A tyrosine, one of a pair separated by a single glycine, stands out from an acidic, helical stretch near the N-terminus of the target, a winged helix-turn-helix transcriptional regulator from Halobacteria. Its partner here is an 87-residue minibinder, edited in successive mutants that are each compared with the baseline, the best design up to that point. All structures and binding effects are computed rather than measured, and may be mistaken.

Target sequence: MPGEAEDNGLSDEELDLYGYVSSSKRRVSVVTALKDNPMTPKQVAESADIRLNHVSNVLSELSDEALVTCINPHRKRGRVYRLTEVGDRVSKKVIQNE

Starting binder: SDEEELREFFEALRSLAGLTASEILEIVRRYRSPEHSREFFRELRRIAREKGRVEELMEVVGKIGRGKFAIDRLSEAEVERVLRAVQ

## Mutant 1: F69E

Bearing the F69E substitution, the binder is predicted to bind the target much more strongly. The starting design cannot be placed reliably on the target, whereas E69, in binder helix 4, rests against target S23 and S24 and hydrogen-bonds to S24. A carboxylate plausibly suits these polar serines better than a phenyl ring, which cannot form conventional hydrogen bonds. This mutant becomes the baseline.

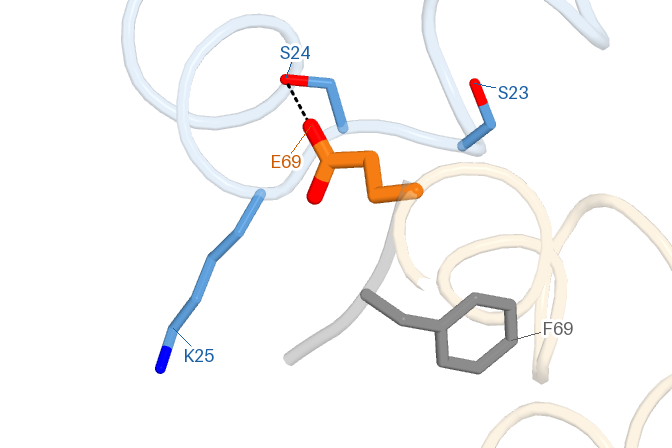
F69E near target S23, S24 and K25, with the old binder laid onto the new pose, the old side chain gray, the new one orange and target residues blue. Dashes in these pictures mark polar contacts in a single prediction; only those that persist from model to model count as bonds in the text.

## Mutant 2: R45M

The computed annotation for R45M is strongly affinity-reducing. In helix 3, R45 lies against target D12 and L15 and forms salt bridges with D12 and D16. Methionine touches L15 and D16 but carries no charge. Although binder R49 now pairs with D16, the acidic patch appears to need the positive charge at position 45. The edit is discarded.

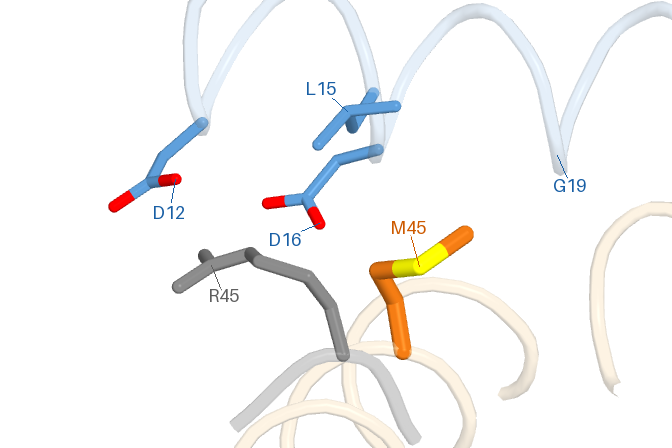
R45M beside target D12, L15, D16 and G19.

## Mutant 3: R32G, E59N, K68F

This variant, built from the baseline, is predicted to be much the weaker binder. Loop position 32 stays clear of the target, and N59 in helix 4 only grazes target N97. Phenylalanine at 68 gives up the lysine's contact with target S23, which binder E69 also loses. The cost cannot be assigned to any single edit, and none is kept.

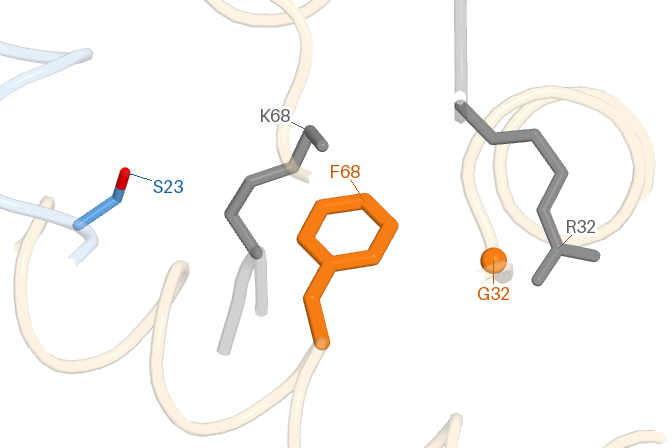
K68F and R32G, with target S23.

## Mutant 4: R38W, K68S, E69S

For predicted binding, R38W with K68S and E69S is highly detrimental. In the baseline, R38 of helix 3 lies against target L17 and pairs with target E65, while K68 and E69 meet target S23. With all three replaced, no reliable binding pose emerges. Lost charge and shortened reach are both possible causes, and the baseline stands.

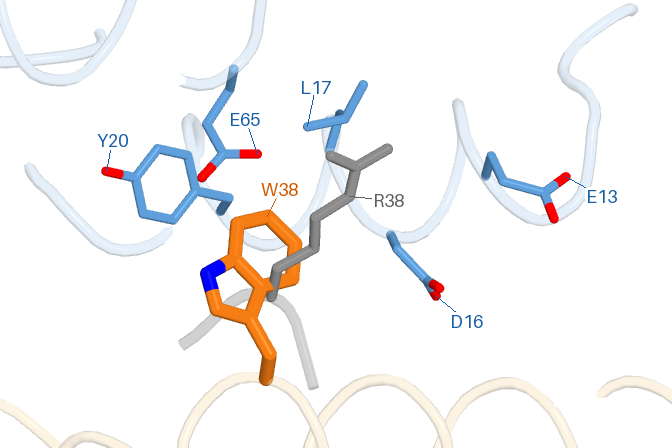
R38W among target E13, D16, L17, Y20 and E65.

## Mutant 5: G62P

Swapping in G62P is expected to leave a far weaker binder. G62, in helix 4, only brushes target Y18, S22 and N97, and the proline mutant has no dependable placement. Proline adds bulk and removes a backbone hydrogen-bond donor, which this helix may not accommodate with its present neighbours. The baseline is unchanged.

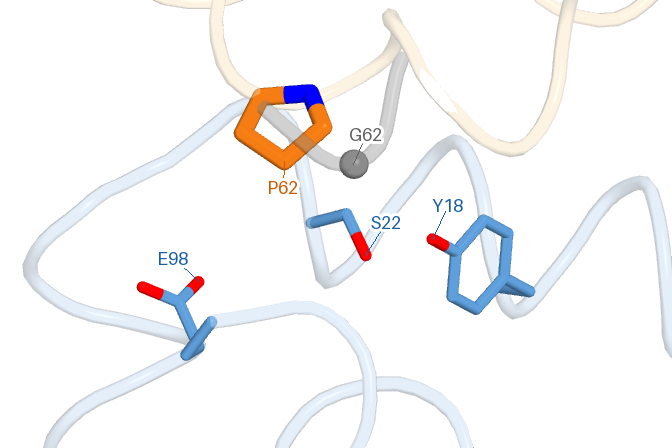
G62P near target Y18, S22 and E98.

## Mutant 6: S37A

With S37A, the binder's modelled hold on the target is much weaker. Both serine and alanine at this helix 3 position touch target Y20, so the local contact does not explain the result. Farther away, binder K68 and E69 release target S23, and the hydrogen bond to S24 disappears. The mutant is set aside.

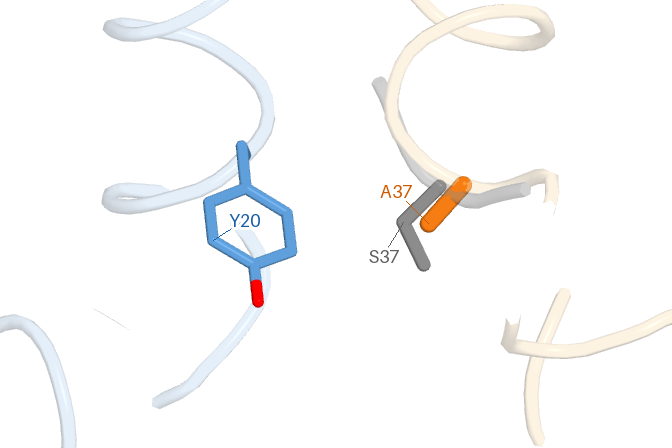
S37A beside target Y20.

## Mutant 7: E69I

E69I is annotated as sharply reducing predicted affinity. Isoleucine makes no lasting contact where glutamate engages target S23 and S24. The pose shifts, and binder S37 and F41 leave target Y20. Together with the original phenylalanine, this suggests that the serine patch is poorly served by a hydrophobic side chain at 69. Glutamate stays.

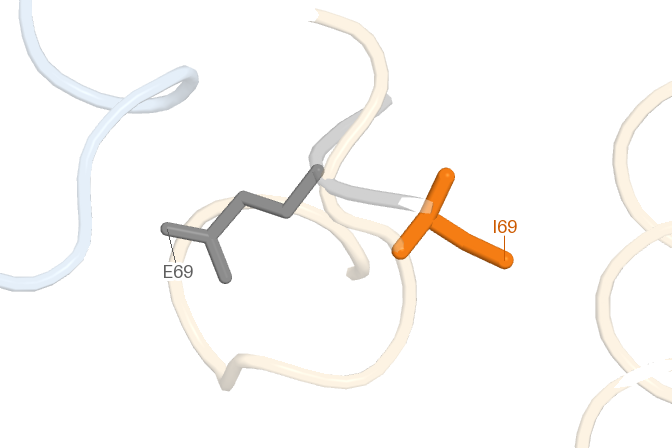
E69I, with the old binder laid onto the new pose and no target residue near enough to draw.

## Mutant 8: S37A, G62P, K68F

Built on the baseline, the variant with S37A, G62P and K68F is computed to be far the weaker of the two. A37 loses target Y20, P62 only skims Y18 and S22, and F68 loses S23. Contacts thus thin out along both helices 3 and 4, with no edit separable as the cause. The combination is dropped.

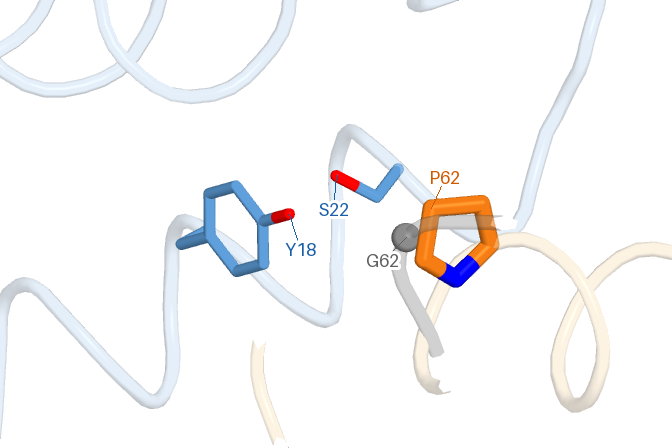
G62P near target Y18 and S22.

## Mutant 9: K68F

K68F alone is strongly detrimental to modelled binding. Phenylalanine fails to keep the lysine's contact with target S23. Binder R66 moves in on target S22 and S23, but binder R38 loses both target L17 and its salt bridge with target E65. A flexible, polar-tipped chain probably fits beside the serine better than a rigid ring, and lysine is retained.

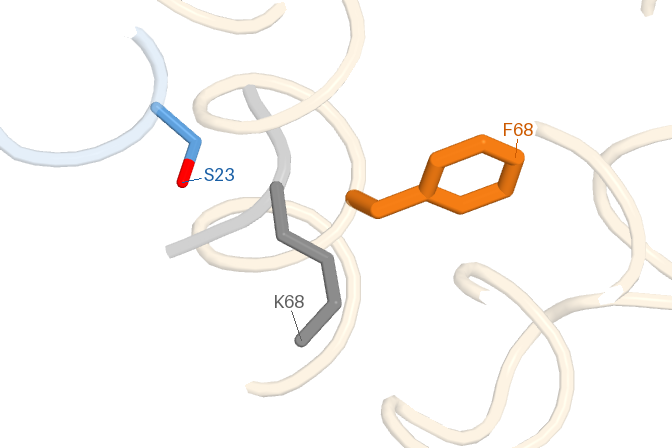
K68F with target S23.

## Mutant 10: I47L, G62P, K68F

Introducing I47L, G62P and K68F is predicted to yield a much weaker binder. Position 47, in helix 3, makes no persistent target contact as either residue. P62 merely grazes target Y18, S22 and E98, and F68 again misses S23. The result agrees with the separate G62P and K68F mutants and says little about I47L. None is carried forward.

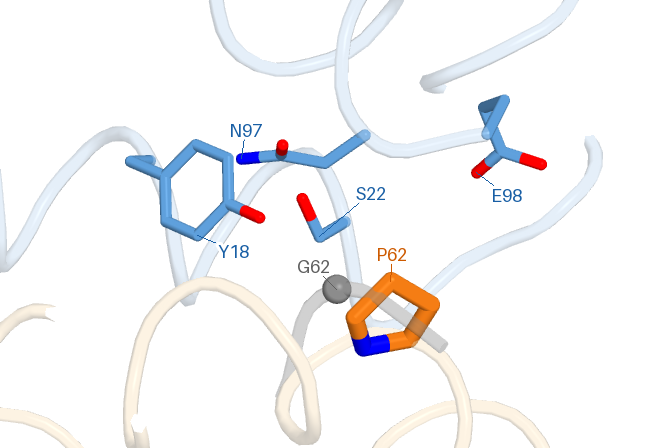
G62P near target Y18, S22, N97 and E98.

## Mutant 11: A12N

Carrying A12N, the binder is expected to bind less strongly. This helix 1 position has no stable target contact before or after, so the interface offers no explanation. Asparagine favors helices less than alanine does and might unsettle the binder's own fold. Alanine remains.

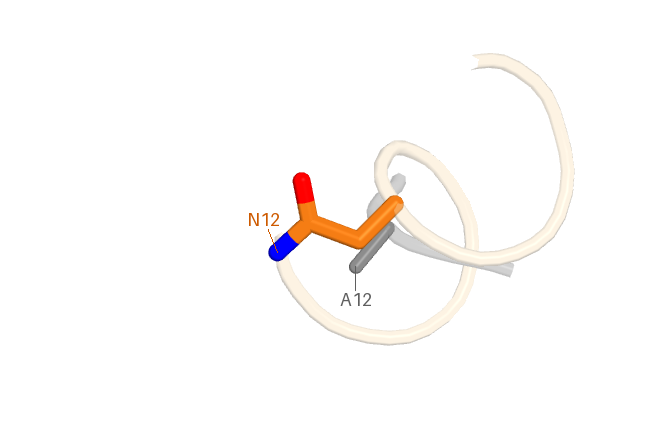
A12N, with no target residue near enough to draw.

## Mutant 12: R38A

The predicted annotation for R38A is strongly affinity-reducing. Arginine lays its long chain against target L17 and reaches target E65 with its charged tip. Alanine can do neither, and the binder no longer settles into a reliable pose. The single edit points to a need for R38, though it cannot separate length from charge. The baseline holds.

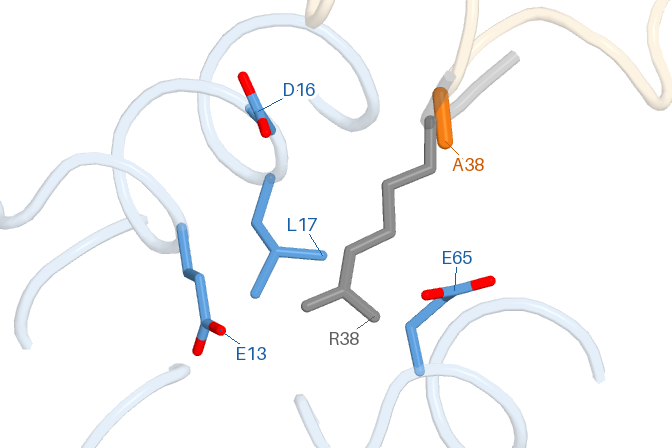
R38A among target E13, D16, L17 and E65.

## Mutant 13: S37A, M58K, G62P

Derived from the baseline, the variant with S37A, M58K and G62P is predicted to be the stronger binder. A37 keeps target Y20. In helix 4, M58 contacts target L15, Y18 and K93, with a backbone hydrogen bond to Y18, whereas K58 keeps only L15. P62 now sits against Y18. Elsewhere, binder R38 gains target Y20 and E69 gains target K25, while binder F41 leaves Y20 and S23.

S37A and G62P are each unfavorable alone, so their effects depend on context. Lysine may free Y18 to meet the proline ring, but M58K is not tested alone and cannot take the credit. All three edits enter the new baseline.

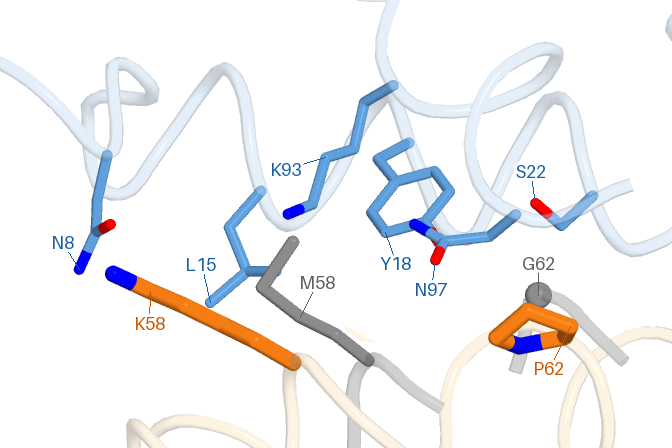
M58K and G62P among target N8, L15, Y18, S22, K93 and N97.

## Mutant 14: E26D, D72T, S75P

For computed binding, E26D with D72T and S75P is highly detrimental. The positions lie in helix 2, helix 4 and a loop, respectively, and none holds a target contact before or after. Binder R38 gains a salt bridge with target E13 and F41 loses target D16, changes that hardly account for so large a drop. The edits are discarded.

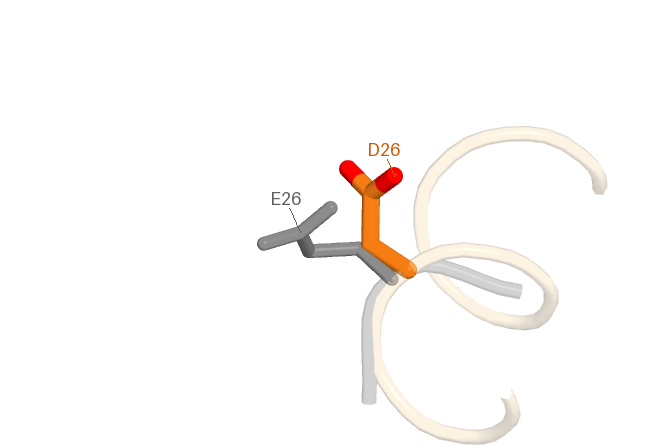
E26D, with no target residue near enough to draw.

## Mutant 15: E26D, I71M, D72T

Swapping in E26D, I71M and D72T should, by prediction, leave a far weaker binder. Again no edited residue engages the target, and binder R38 pairs with target E13. The contacts leave the loss unexplained. E26D and D72T, shared with the previous mutant, may disturb the binder's helices, but neither is isolated. The baseline persists.

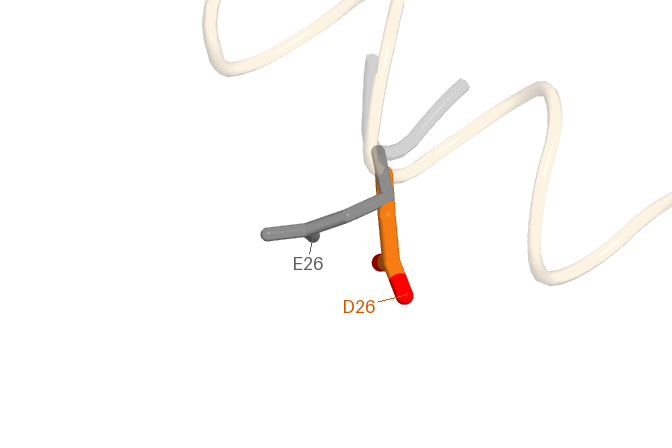
The E26D edit, with no target residue within drawing range.

## Mutant 16: L16V

Bearing L16V, the binder is modelled as binding less strongly. Neither residue at this helix 1 position stays in contact with the target. Binder F41 regains target Y20 and S23 and R38 pairs with target E13, but P62 loses target Y18. The shorter, branched valine may alter internal packing enough to move the binding helices. Leucine is kept.

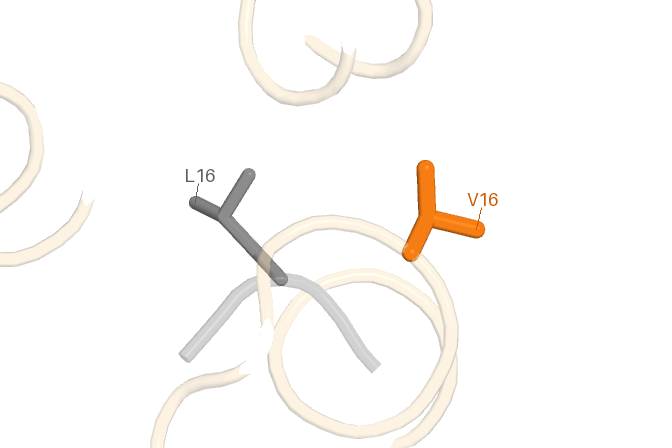
L16V, with the old binder laid onto the new pose and no target residue near enough to draw.

## What the target asks of a binder

The best design overall is mutant 13, which carries S37A, M58K, G62P and F69E. It has a confidently modelled interface and is predicted to bind far better than the start.

Final binder: SDEEELREFFEALRSLAGLTASEILEIVRRYRSPEHAREFFRELRRIAREKGRVEELKEVVPKIGRGKEAIDRLSEAEVERVLRAVQ

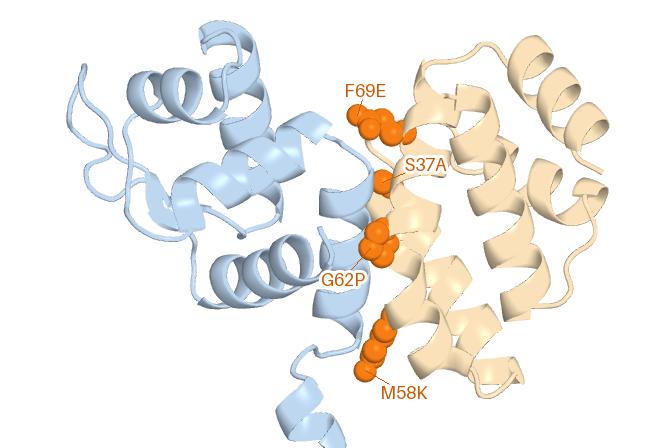
The final complex, with the target pale blue, the binder pale orange and side chains that differ from the start as orange spheres.

The predictions favor a positively charged helix 3 against the target's acidic face. Binder R45 pairs with target D12 and D16, supported by R49 at D12 and R42 against D16, while binder R38 lies on target L17 and Y20 and pairs with target E65. Binder A37 also meets Y20, and F41 covers target D16 and G19.

Along helix 4, they favor aliphatic surface against the target's L15 and Y18, supplied by binder K58 at the leucine and V61 and P62 at the tyrosine. A37, K58 and P62 are supported only as a set. At the target's S23 to K25 segment, they favor long, polar side chains, with binder K68 beside S23 and E69 hydrogen-bonding to the backbone of K25.

The predictions disfavor removing the arginine at 38 or 45 and placing hydrophobic residues at 68 or 69. They also caution against treating positions outside the interface as free to change, since every mutant edited only there is computed to bind less well.